The target was an HTH arsR-type domain-containing protein: MNQRAEQVPLSGKPTNEVAALTAAACLFNGFSDRSRLAIVQHLLEGEHRVVDLTKHLGLAQSTVSRHLACLLDCGIVQVRAEGRASMYSLAHPEATLQLLAAAEQLLALTGDAVTLCTTYGTAKDAR

The starting antibody Fv, with heavy (HC) and light (LC) chains each numbered sequentially: VH: QVQLVQSGAEVKKPGASVKVSCKAFGYTFVPIKIHWVRQAPGQGLEWVGWISLYESKTNYAQKFQGRVTMTRDTSISTAYMELSRLRSDDTAVYYCARSYAPDSPLSIWGQGTMVTVSS VL: DIQMTQSPSSVSASVGDRVTIACRASESISNKLNWYQQRPGKAPQLLIYAASSLQSGVPSRFSGSGSGTDFTLTINSLQPEDFATYYCQQDYSSPLTFGGGTKLEIK

All structures and binding outcomes here were predicted by computation, and none was measured.

The first mutant carried HC V30Y, replacing a CDR-H1 valine that lay against target L100 and E104 and hydrogen-bonded to E104 through its backbone. It was predicted to underperform the starting antibody, which remained the current lead. No reliable binding pose emerged, so it could only be inferred that the aromatic ring was too bulky for this spot.

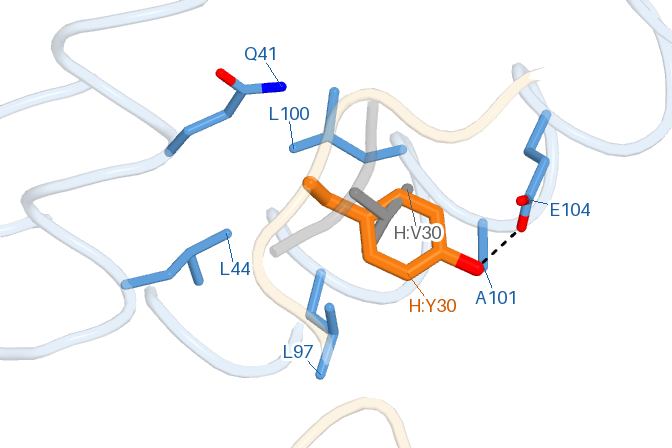
HC V30Y, with the old side chain gray, the new one orange, and target residues including L100 and E104 blue. These views use one predicted model apiece and draw its polar contacts as dashes; the text follows the consensus of the predictions, so the two can differ.

Next came HC Y54S in CDR-H2, where the tyrosine had touched and hydrogen-bonded to target Q41. It left predicted binding about the same and was not kept. The pose shifted, the serine hydrogen-bonded to target E45, and HC Y100 reached target L97, perhaps making up for the lost ring.

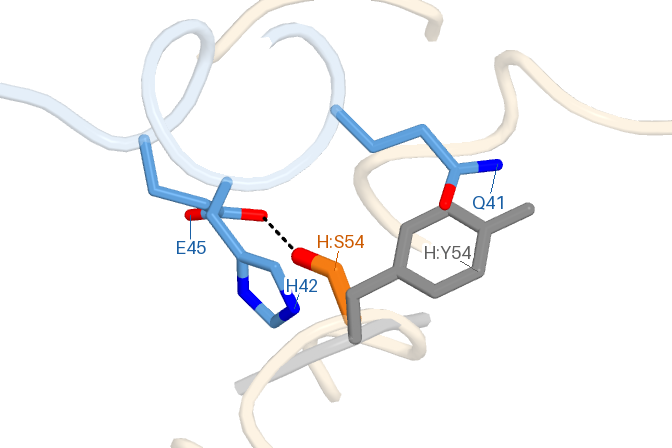
HC Y54S beside target Q41, H42 and E45.

HC Y54Q, Y100W and A101F were tried together. HC Y54 had engaged target Q41, while in CDR-H3, Y100 had rested on target A101 and HC A101 had lacked a stable partner. The model indicated impaired binding, and the set was dropped. The pose was too uncertain to interpret, and no single substitution could be blamed.

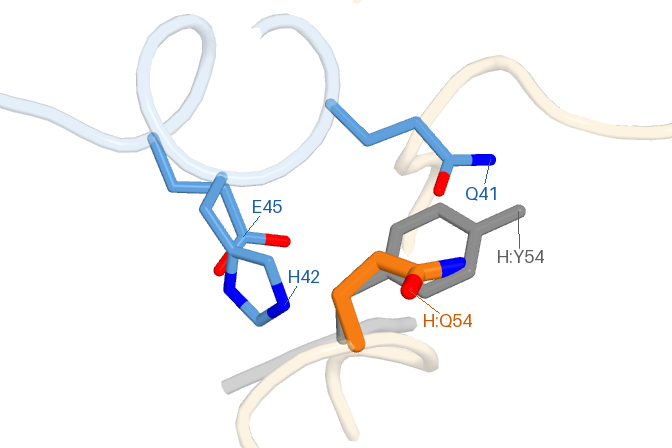
HC Y54Q near target Q41, H42 and E45.

HC Y100F removed the hydroxyl from the ring resting on target A101. With this substitution, the antibody was expected to be an essentially unchanged partner, so the tyrosine stayed. The phenylalanine only grazed target L97, A101 and E104, and the outcome suggested that the hydroxyl contributed little at this stage.

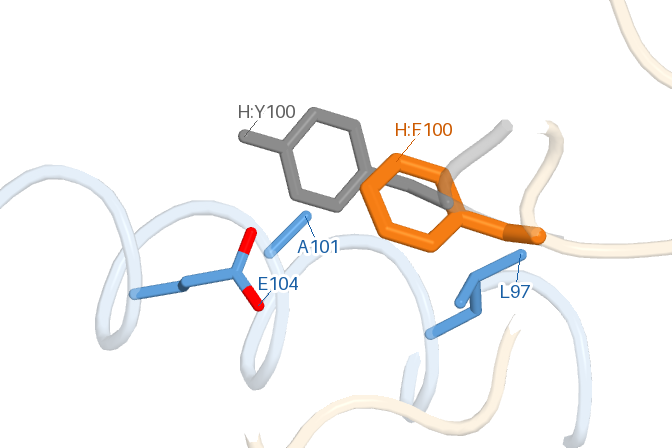
HC Y100F by target L97, A101 and E104, with the old binder superimposed on the new pose.

HC P102L replaced a CDR-H3 proline that just brushed target L97. The computed outcome against the current lead was a gain, and the substitution was kept. The leucine settled against target P93 and L97, probably because its longer nonpolar side chain could cover that hydrophobic patch. HC E55 also gained hydrogen bonds to target H42 and H56.

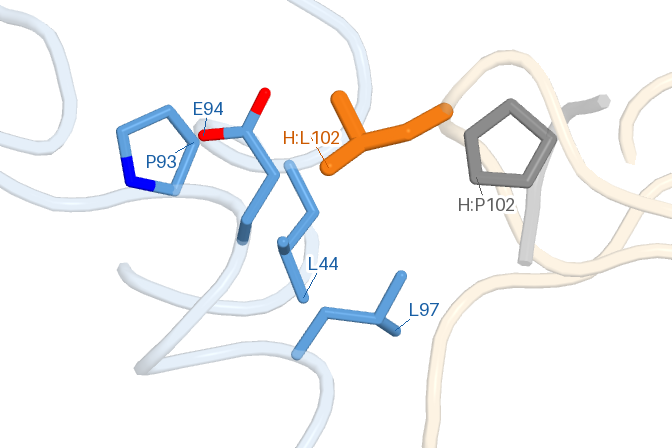
HC P102L with target L44, P93, E94 and L97.

Next door, HC A101V enlarged an alanine that now skimmed target L44 and E45. The predicted effect on affinity was beneficial, and this mutant became the current lead. The valine fitted against both residues, its added methyl groups apparently closing a small gap. Hydrogen bonds also formed from HC Y27, Y54 and the E55 backbone to target T115, Q41 and E45, respectively.

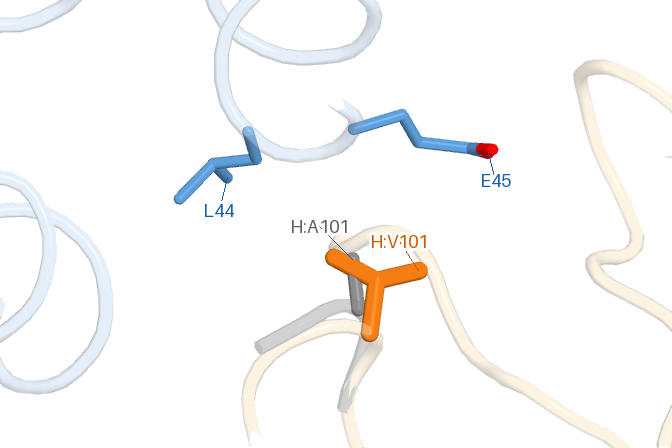
HC A101V beside target L44 and E45.

HC E55S removed a CDR-H2 glutamate that hydrogen-bonded to target H42 and H48, touched target H56, and bonded through its backbone to the like-charged target E45. The mutant roughly matched the current lead in modelled binding and was set aside. The serine hydrogen-bonded to target E45, and HC Y54 gained contact with target H42 and E45. Relief of charge repulsion may have been offset by losing the histidine contacts and hydrogen bonds from HC Y27 and K57.

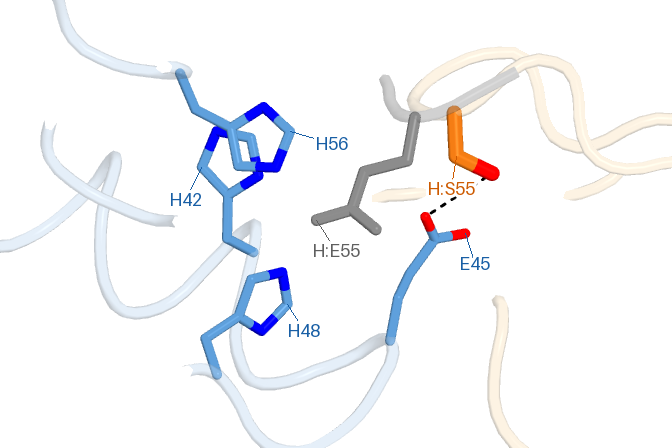
HC E55S among target H42, E45, H48 and H56.

HC E55S then returned with HC S56G and, in CDR-L3, LC Y92D. Of the old residues, only the glutamate had steadily touched the target, at E45 and the nearby histidines. The combination helped predicted binding, and all three were carried forward. HC S55 again hydrogen-bonded to target E45, but neither companion made a lasting contact. Since E55S alone had been neutral, one or both companions presumably mattered, though the contacts did not show how.

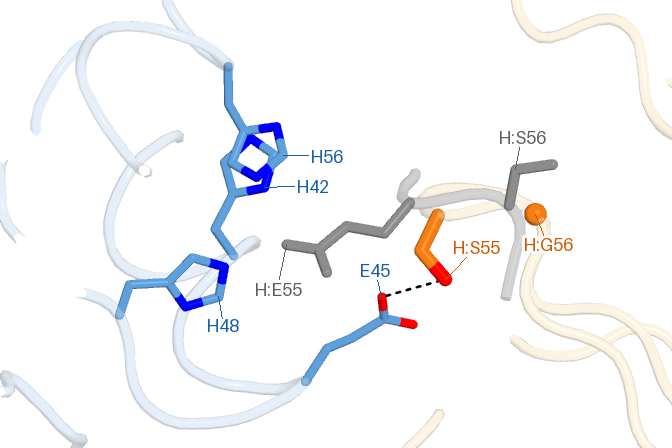
HC E55S and S56G with target H42, E45, H48 and H56.

In CDR-H3, HC D103N and P105I replaced an aspartate that grazed target L97 and a proline with no stable target contact. The model returned improved binding, and both joined the current lead. The new residues touched no more than the old, while HC L102 regained contact with target E94 and HC P31 lost target L44. An indirect effect on loop shape or charge was plausible, but neither substitution could be credited alone.

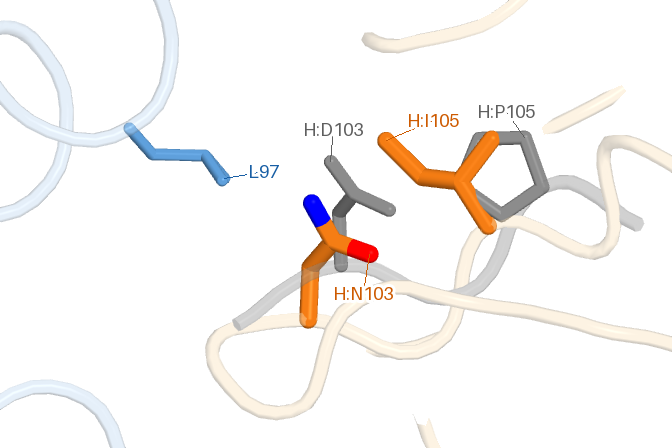
HC D103N and P105I with target L97.

HC V30L and S52R altered the valine on target L100 and E104 and a CDR-H2 serine that now hydrogen-bonded to target E45. With both built in, the antibody was predicted to be a far looser partner, and neither was kept. The leucine added contact with target A101, and the arginine formed a salt bridge with target E45. However, HC Y54 lost target Q41 and HC F29 lost target A103, suggesting that added bulk had disturbed the surrounding fit.

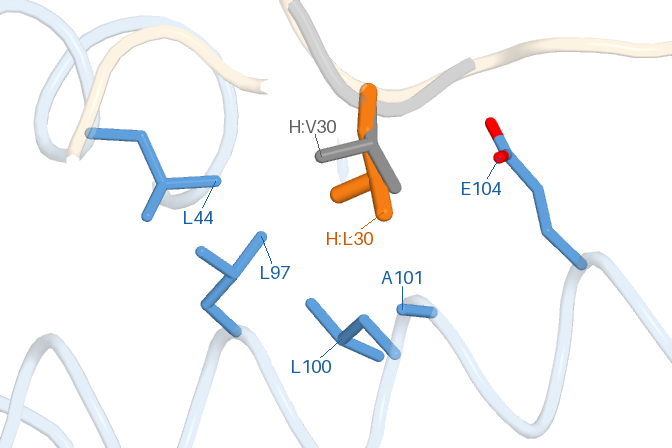
HC V30L near target L100, A101 and E104.

Another mutant combined HC V30Q, S52R and N103R. The valine had contacted target L100 and E104, the serine target E45, and the asparagine, faintly, target L97. Relative to the current lead, the computed outcome was a large loss, and the mutant was discarded. No dependable pose was available to explain it.

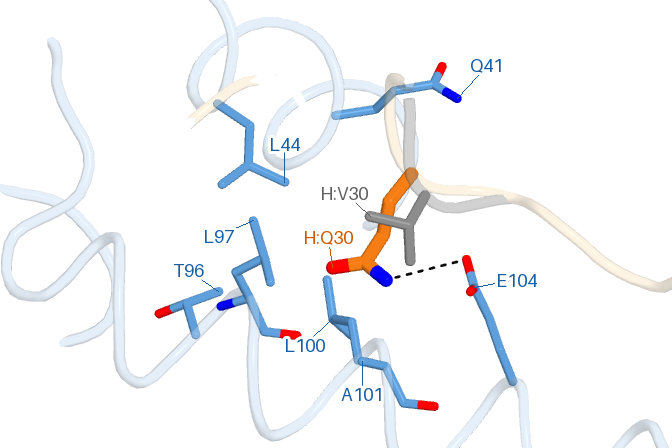
HC V30Q near target L97, L100 and E104.

HC S52R was then tried alone, replacing the serine bonded to target E45. The expected effect on affinity was strongly detrimental, so the serine stayed. The arginine hydrogen-bonded to the backbone of target E45, and again HC Y54 lost target Q41 and HC F29 lost target A103. Arginine seemed too long for this site. It could have accounted for both preceding losses, leaving the effects of their other substitutions unresolved.

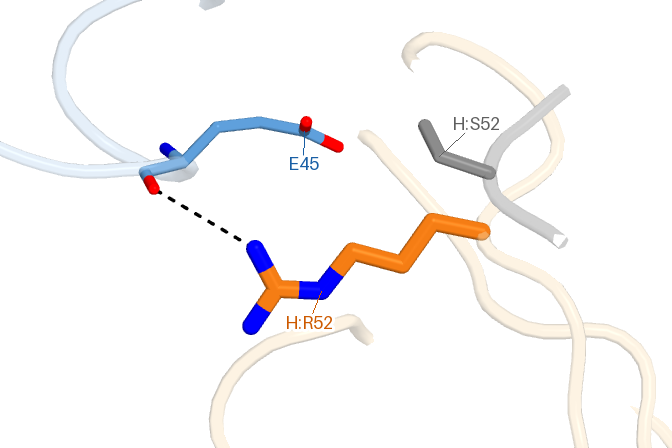
HC S52R beside target E45.

HC L102H exchanged the leucine covering target P93, E94 and L97. This mutant fell far short of the current lead in predicted binding and was dropped. Histidine touched the same residues, so the contacts alone did not explain the loss. Its polar ring was probably costlier to bury against a largely nonpolar patch.

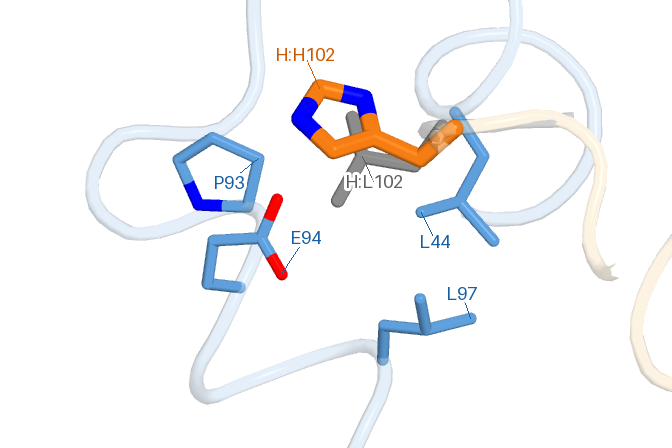
HC L102H with target L44, P93, E94 and L97.

In CDR-H1, HC T28R replaced a threonine that hydrogen-bonded to target E104. It made little difference to computed binding and was not adopted. The arginine lay along target E104, L107 and A108 and formed a salt bridge with target D112. These gains may have been cancelled as target E104 lost its hydrogen bonds to HC T28 and Y100, and HC F29 lost target A103.

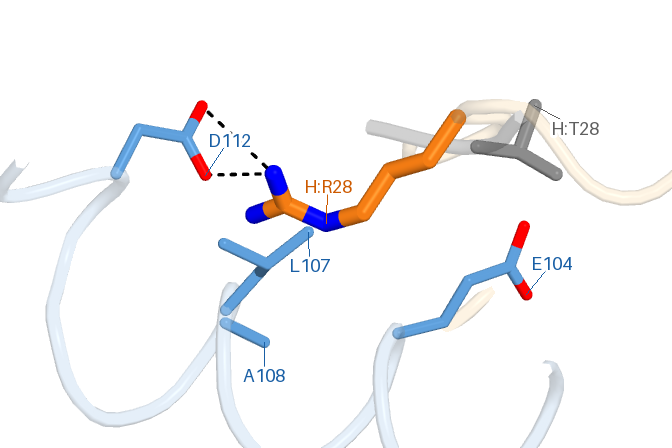
HC T28R alongside target E104, L107, A108 and D112.

HC S55R replaced the other serine hydrogen-bonded to target E45. The model indicated severely impaired binding, and the current lead stood. The arginine formed a salt bridge with target E45, but HC Y54 lost its hold on target H42. Since glutamate and serine had performed alike here, arginine's greater length or positive charge may have unsettled its neighbours.

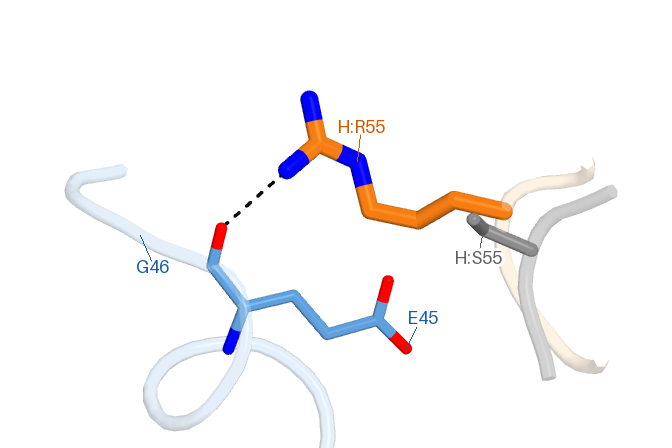
HC S55R near target E45 and G46.

The best design overall, predicted to bind far better than the starting antibody, carried HC E55S, S56G, A101V, P102L, D103N and P105I with LC Y92D: VH: QVQLVQSGAEVKKPGASVKVSCKAFGYTFVPIKIHWVRQAPGQGLEWVGWISLYSGKTNYAQKFQGRVTMTRDTSISTAYMELSRLRSDDTAVYYCARSYVLNSILSIWGQGTMVTVSS VL: DIQMTQSPSSVSASVGDRVTIACRASESISNKLNWYQQRPGKAPQLLIYAASSLQSGVPSRFSGSGSGTDFTLTINSLQPEDFATYYCQQDDSSPLTFGGGTKLEIK

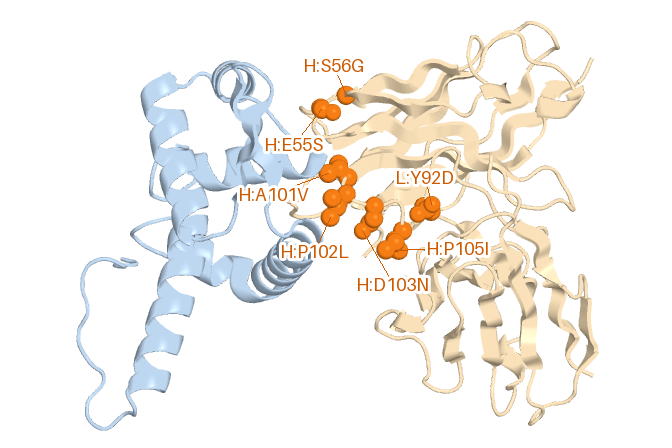
The final complex, with the target pale blue, the binder pale orange, and side chains that differ from the start as orange spheres.

The predictions favored a binder that met this largely helical surface with its heavy chain. In the confidently modelled final interface, nonpolar HC F29 and V30 covered target L100 and E104, with F29 extending to target A103 and L107. Their backbones, along with HC T28 and Y100, hydrogen-bonded to target E104. In CDR-H3, aromatic HC Y100 lay on target L97 and A101, and the clearest gains came from medium-sized aliphatic side chains: HC V101 against target L44 and E45, and HC L102 against target P93, E94 and L97.

Around target E45, the predictions favored small hydrogen-bonding serines over arginine at HC 52 and 55. Nearby, HC P31 touched target Q41 and HC Y54 engaged target Q41 and H42, although serine had been tolerated at HC 54 early on. HC G56, N103 and I105 and LC D92 were supported only in combinations. The predictions argued against tyrosine at HC 30, histidine at HC 102, and reaching for a salt bridge to target E45 at the expense of neighbouring contacts.